A nanobody against a PIN domain protein from Bacteroidales

The surface this nanobody covers is built mostly from helices, with a short loop alongside. Part of it is nonpolar, made of phenylalanines and aliphatic side chains, and part carries lysines and glutamates. It belongs to our target, a PIN domain-containing protein from Bacteroidales. Every structure and binding outcome here comes from computation, and none has been measured.

The target sequence: MIKILLDTNIILDIALKREPHFENSAEIFKLIEKYAIEAYISATSVNDIYYIARKEKGNEAARAFITGLVGFVTIAGISRQTVMNALQSEIADFEDALQNYAAIETDCDYIITRNKSDFRHADIIVLTPTEFIASVNDILKA

The starting nanobody: DVQLQESGGGLVQAGGSLRLSCAASGSLFYMDEMGWWRQAPGKEREFVARIDVLADTELADSVKGRFTISIDSAENTLALQMNRLKPEDTAVYYCFAESSEDYWGQGTQVTVSS

In silico complex, binder last:
């Protein structure tokens, strides 16, 4: 069973129909459903998604979107250990460090992000949407 | 991949109401847009209504004020409430969803008698 953590921006591509990224992000979700891939987002991503969606479309729309989202992905929790590991990480952005260690603690195989440089020192394999889409058959064989 | 199945069509008198529903076999969550198109006999398929996952909606001018589109993300269903129906609303109504591909339902007949 392949486990992946999706960077917050992959979700926002869907919510906000952000071109040109929407198509690849939608394809990732199609593949998750087709192959029963276990997809995660960090608990901190939920708050970010709510704030941005609420600002764009209001409280009701934001809540409806998150309701649909959590029916599709699983939430990777943030514990004391996650925070302590993130504080000691070489990953420059603290939120990205939290996502990295949430993924590790959940035993995710990959982090999917459009910005690999944000995870330069990550302790887990990082793929762009394009890389994941191109590699999914090989990944499923492993 | 995603299969769409419409229901709720039928025969109704002018001024009446119908509610169409569209059940999806896959998640609607990652669709760019979802909606309803219709096709009257001998005519091309025409746009009726669309909605996205943040509930932004658009309706054709001919149905504004009479039709309402909604999505239930938890139930993974799309609905079209049709009020004050007119004979010119008679058509096969198709559920539609778009992402990298277009998905269409098989259609449901709506007939509005005068």

Residues are numbered sequentially along each chain, without an antibody numbering scheme. At the outset, the binder's CDR1 lies across the target's F22, F29 and F72, while its CDR2 reaches the target's K17, K57 and F65. Each step makes one or two replacements in the binder and compares the result with the reference, the best design so far.

1. Is the variant with D56M and Y103D predicted to be a stronger or weaker binder than the reference? Weaker. The binder's D56, in CDR2, rests against the target's K57 and forms a salt bridge with it, while Y103, in CDR3, only grazes the target's K30. The variant cannot be placed on the target with confidence, so we have no new contacts to compare and cannot blame either replacement alone. The starting design remains the reference.

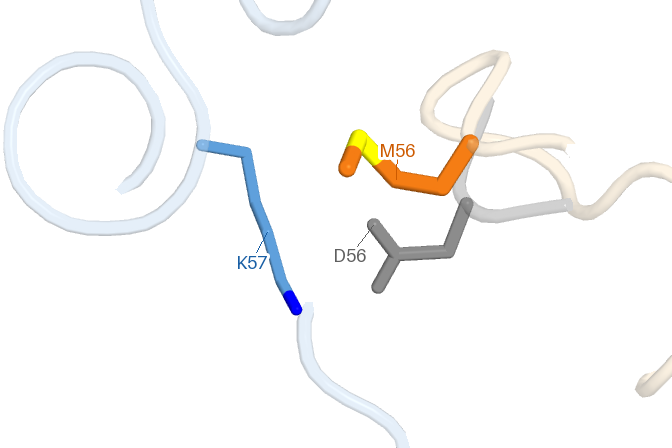
D56M beside the target's K57, with the old side chain in gray, the new one in orange and target residues in blue. These views use one predicted model apiece and draw its polar contacts as dashes; the text follows the consensus of the predictions, so the two can differ.

2. Would D56Q be a step backward? Yes, predicted binding worsens. Glutamine is polar, but it is longer than aspartate and has no charge to pair with the target's K57. Again no reliable pose emerges, so the contacts cannot tell us whether charge, shape or something else is responsible. We keep D56.

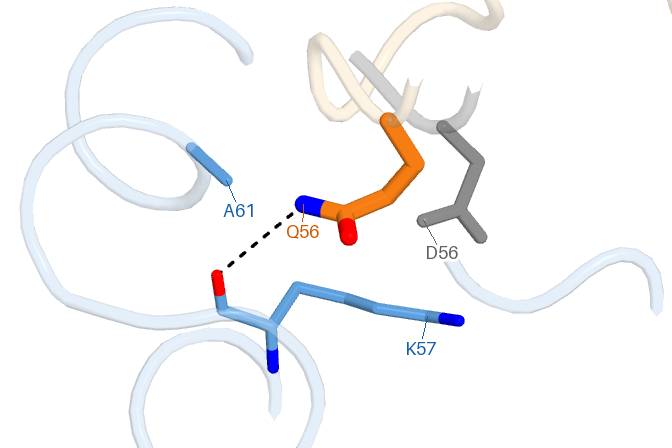
D56Q with the target's K57 and A61.

3. What does G26D do to predicted binding strength? It leaves it essentially unchanged. The binder's G26, in CDR1, hardly reaches the target's E33, and aspartate puts a negative charge close to that negative side chain. Meanwhile, the binder's F29 picks up contact with the target's F72. Perhaps the effects offset each other, or perhaps repulsion costs little at this edge of the interface. The replacement is not kept.

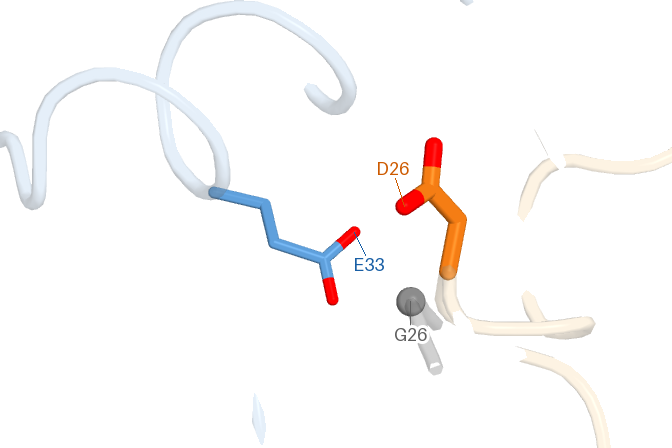
G26D next to the target's E33.

4. Does D32R give a stronger or weaker binder in the prediction? Stronger, by a wide margin. In CDR1, the binder's D32 lies against the target's F22 and engages the target's K17 through a salt bridge and a backbone hydrogen bond. Arginine gives up both links to K17, stays on F22 and forms a salt bridge with E19 in the same target loop. Elsewhere, the binder's F29 gains the target's F72, and the binder's L54 loses the target's A15. With the target's E23 also nearby, a long, positive side chain probably suits this acidic neighborhood better than a short, negative one. This design becomes the reference.

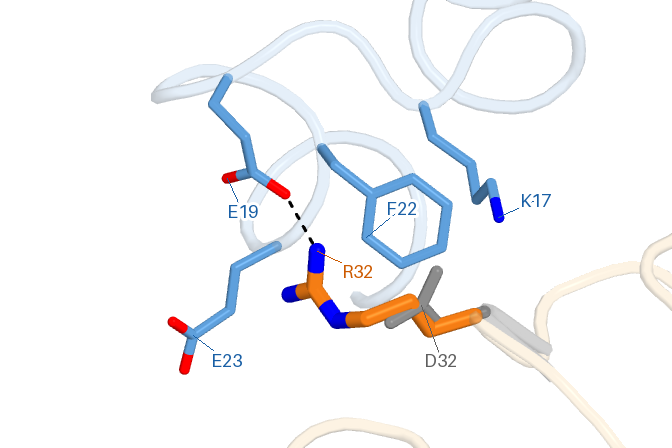
D32R among the target's K17, E19, F22 and E23.

5. Would D56S set the binder back? No, the prediction is more like standing still. Serine loses the salt bridge to the target's K57 and only brushes that residue, while the binder's own E33 forms a new salt bridge with the target's K17. So the pairing with K57 appears dispensable here, possibly because the new one compensates. Glutamine was tried before R32 was in place, which limits any comparison with serine. The reference keeps D56.

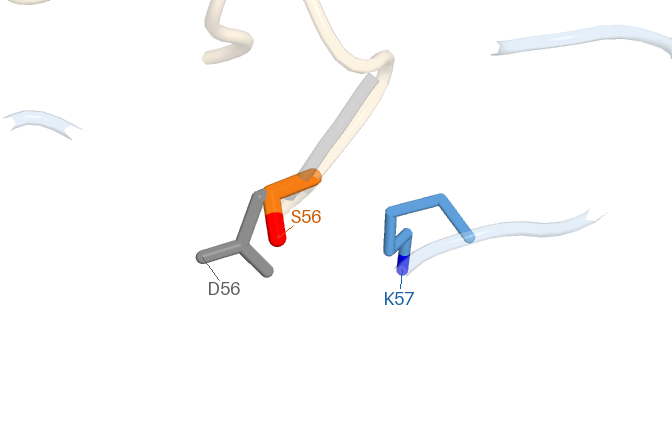
D56S beside the target's K57.

6. How does F29K affect predicted binding strength? It decreases it sharply. The binder's F29, in CDR1, sits in a nonpolar patch formed by the target's I14, F29, F65, G68, L69 and F72. Lysine retains only G68. The neighboring binder residue Y30 also loses its hydrogen bond to the target's E33 and its contact with A26 and K30. New contacts from the binder's Y30 and V53 to the target's I14 and A15, respectively, do not make up for this. The likely trouble is a charge brought to a greasy surface that offers it no partner, and we discard the replacement.

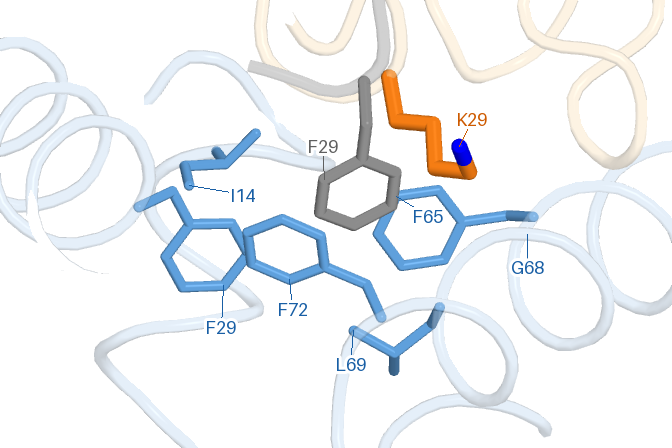
F29K with the target's I14, F29, F65, G68, L69 and F72.

7. Do S27L and D56E together make a stronger or weaker binder? A weaker one, the model predicts. In CDR1, leucine preserves serine's backbone hydrogen bond to the target's E33 and its contact with F72, and now also leans on E33. Glutamate at binder position 56 preserves the salt bridge to the target's K57. Further off, the binder's R32 gains a salt bridge to the target's E23 and L54 regains the target's A15, but the binder's F29 and Y30 lose the target's G68 and F72, respectively. Disturbed CDR1 packing may be the cost, though we cannot assign it to either replacement. Neither is kept.

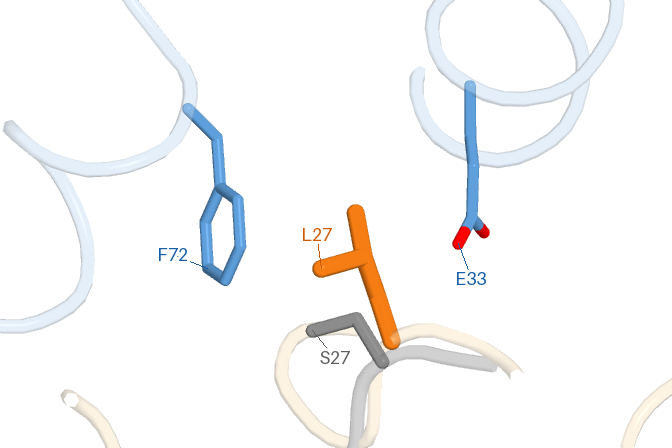
S27L beside the target's E33 and F72.

8. Would V53G be a step backward? Yes, binding is expected to worsen. The binder's V53, in CDR2, rests on the target's F65, which glycine can scarcely reach. The binder's F29 also loses the target's I14, although L54 recovers the target's A15. Removing the side chain probably leaves nonpolar surface uncovered and may loosen the loop. Valine stays.

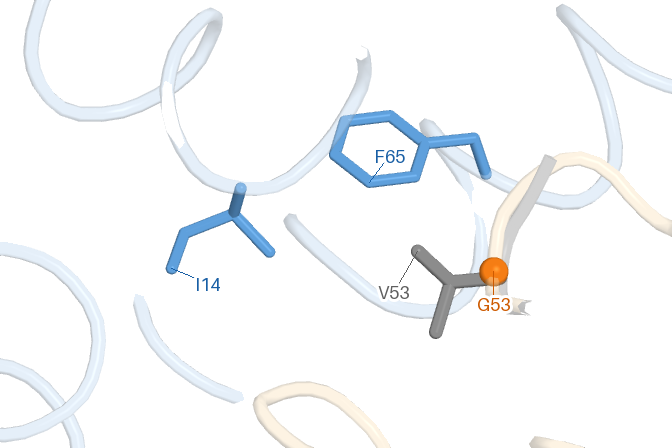
V53G with the target's I14 and F65.

9. What is the impact of F29W on computed binding strength? It decreases. Tryptophan occupies much the same nonpolar patch as phenylalanine, adding the target's I11 and losing F72. The contacts alone do not clearly explain the decline, but the larger ring may fit less comfortably between the helices. Reaching deeper is no guarantee of a better design, and the reference is unchanged.

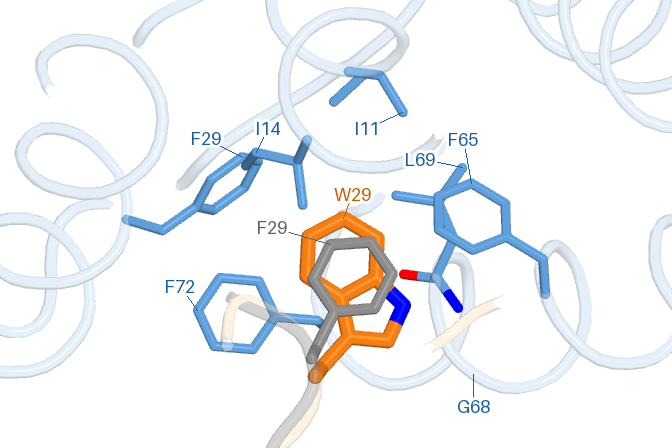
F29W with the target's I11, I14, F29, F65, G68, L69 and F72.

10. Is the variant with S27R and Y30M predicted to bind more strongly or more weakly? Far more weakly. Arginine at binder position 27 still touches the target's F72 but loses the backbone hydrogen bond to E33. The binder's Y30 spans the target's A26, F29, K30 and F72 and also hydrogen-bonds to E33, whereas methionine keeps only the target's F29. The binder's F29 loses the target's I14 as well, and a new salt bridge from the binder's R32 to the target's E23 does not rescue the design. Losing both the hydrogen bonding to E33 and the broad aromatic contact is a plausible cause, though the two replacements cannot be separated. We keep neither.

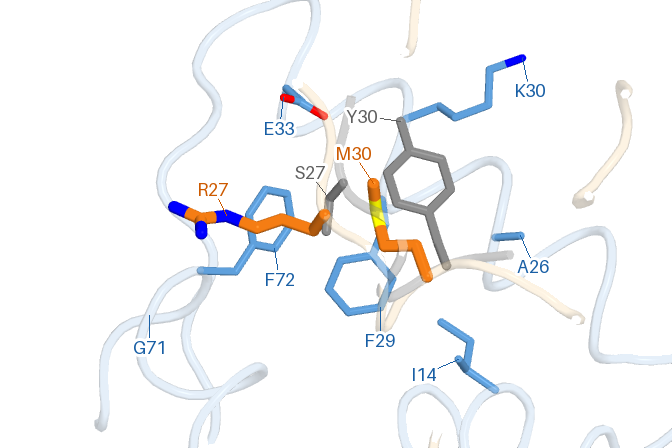
Y30M and S27R with the target's I14, A26, F29, K30, E33, G71 and F72.

11. Would R32L take us backward? Yes, predicted binding worsens greatly. Arginine pairs with the target's E19 and lies on F22, but leucine makes no lasting contact with the target, and the whole pose shifts. The binder's F29 comes away from the target's I14, F29 and F65, while the binder's L28 settles on the target's E33 and F72, and Y30 on the target's G68. Together with the aspartate we saw earlier, this suggests that position 32 needs positive charge and reach, and helps to hold CDR1 in place. R32 stays.

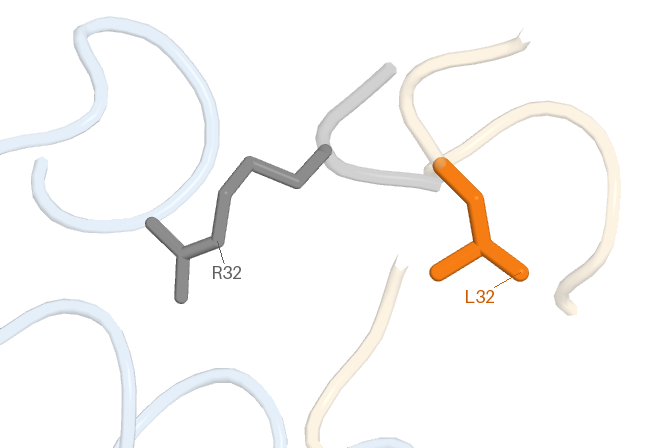
R32L, with the old binder laid onto the new pose and no target residue near enough to draw.

12. What does F29L do to predicted binding strength? It increases it. Leucine keeps the target's F65, G68 and F72 and lets go of the target's I14, F29 and L69. The binder's L54 regains the target's A15 and its E101 forms a salt bridge with the target's K30, while its Y30 loses the target's F72. Why should touching less of the patch help? With lysine and tryptophan in mind, we can infer that this site prefers a nonpolar side chain of moderate size, perhaps because the rest of the binder can then seat better. The new reference carries D32R and F29L.

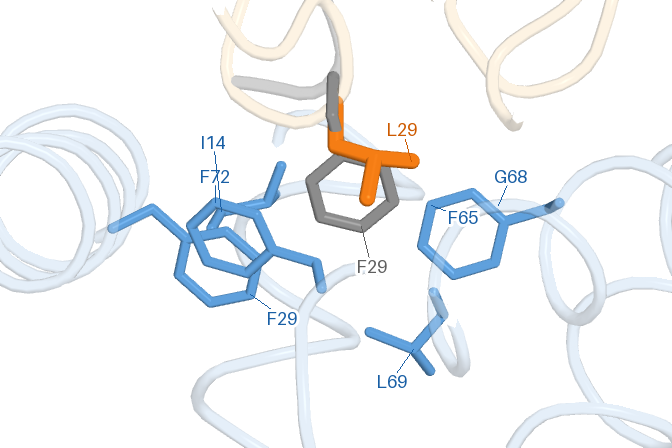
F29L with the target's I14, F29, F65, G68, L69 and F72.

13. Is the S27N variant a stronger or weaker binder than the reference? Weaker, according to the prediction. Asparagine keeps serine's backbone hydrogen bond to the target's E33 and its contact with F72, so its own contacts do not explain the result. However, the binder's L29 loses the target's F72, which hints that even a little extra bulk at position 27 disturbs the packing nearby. We retain serine.

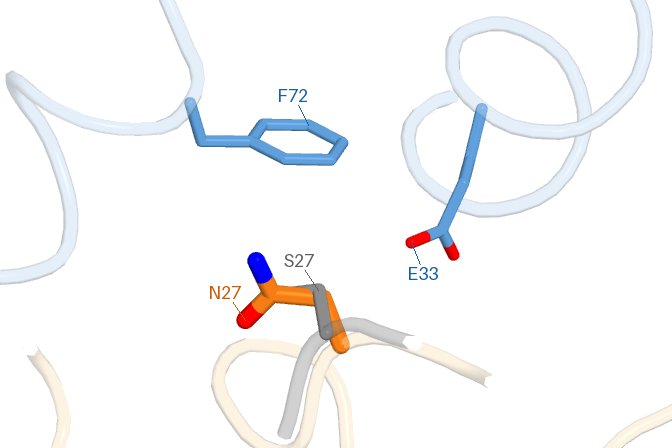
S27N beside the target's E33 and F72.

14. Would S27Y be a step backward? Yes, modelled binding worsens a great deal. Tyrosine keeps the backbone hydrogen bond to the target's E33 and spreads over the target's A26, F29, K30 and F72, largely the surface that the binder's Y30 uses. The pose shifts: the binder's G26 makes a backbone hydrogen bond to the target's E33, Y30 moves onto the target's G68 and F72, and L29 loses the target's F65, G68 and F72. The new ring seems to win its contacts by displacing its neighbors. The replacement is dropped.

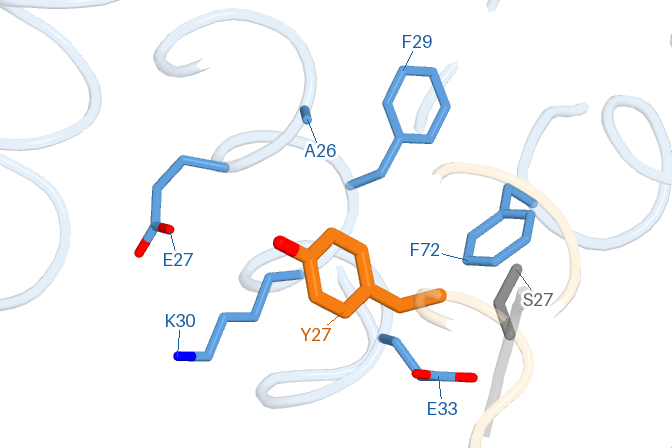
S27Y with the target's A26, E27, F29, K30, E33 and F72.

15. How do L54M and S99R together affect predicted binding strength? They increase it. In CDR2, methionine keeps leucine's contacts with the target's A15, A53, K57 and F65 and extends to A61. In CDR3, serine has no stable contact, whereas arginine lies along the target's F22 and A26, forms salt bridges with E23 and E27, and hydrogen-bonds to the backbone of E23. It also comes near the like charge of the target's K30, and the binder's E101 loses its salt bridge to that lysine. The binder's R32 gains a backbone hydrogen bond to the target's K17. A flexible nonpolar chain and a positive charge each seem suited to their surroundings, but neither is tested alone, so the credit belongs to the pair. Both are kept.

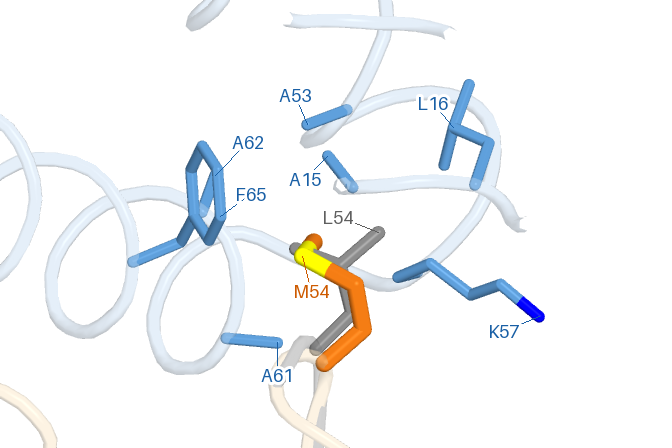
L54M with the target's A15, L16, A53, K57, A61, A62 and F65.

The best design overall carries F29L, D32R, L54M and S99R. It is predicted to bind far better than the starting nanobody, and its interface is modelled with confidence.

Its sequence: DVQLQESGGGLVQAGGSLRLSCAASGSLLYMREMGWWRQAPGKEREFVARIDVMADTELADSVKGRFTISIDSAENTLALQMNRLKPEDTAVYYCFAERSEDYWGQGTQVTVSS

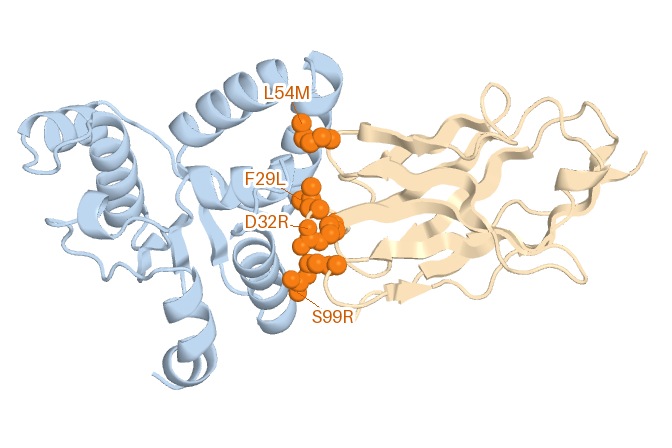
The whole final complex, with the target in pale blue, the binder in pale orange and the side chains that differ from the start as orange spheres.

So what does this target want from a binder? The predictions favor positive charge facing its acidic E19, E23 and E27. Arginine at binder position 32 has the clearest support, and arginine at 99 is favored in combination with methionine at 54. Over the nonpolar surface around the target's F65, they favor moderately sized hydrophobic side chains: leucine at binder position 29, valine at 53 and that methionine at 54.

Near the target's E33 and F72, the predictions favor a small serine at binder position 27, alongside a tyrosine at 30 that offers both a ring and a hydrogen bond, though that tyrosine is never replaced on its own. The binder's D52 and D56 pair with the target's K17 and K57, but D52 is untested and serine does about as well at 56. The choices to avoid, on these predictions, are extra bulk at binder position 27, lysine or tryptophan at 29, aspartate or leucine at 32, glycine at 53 and glutamine at 56.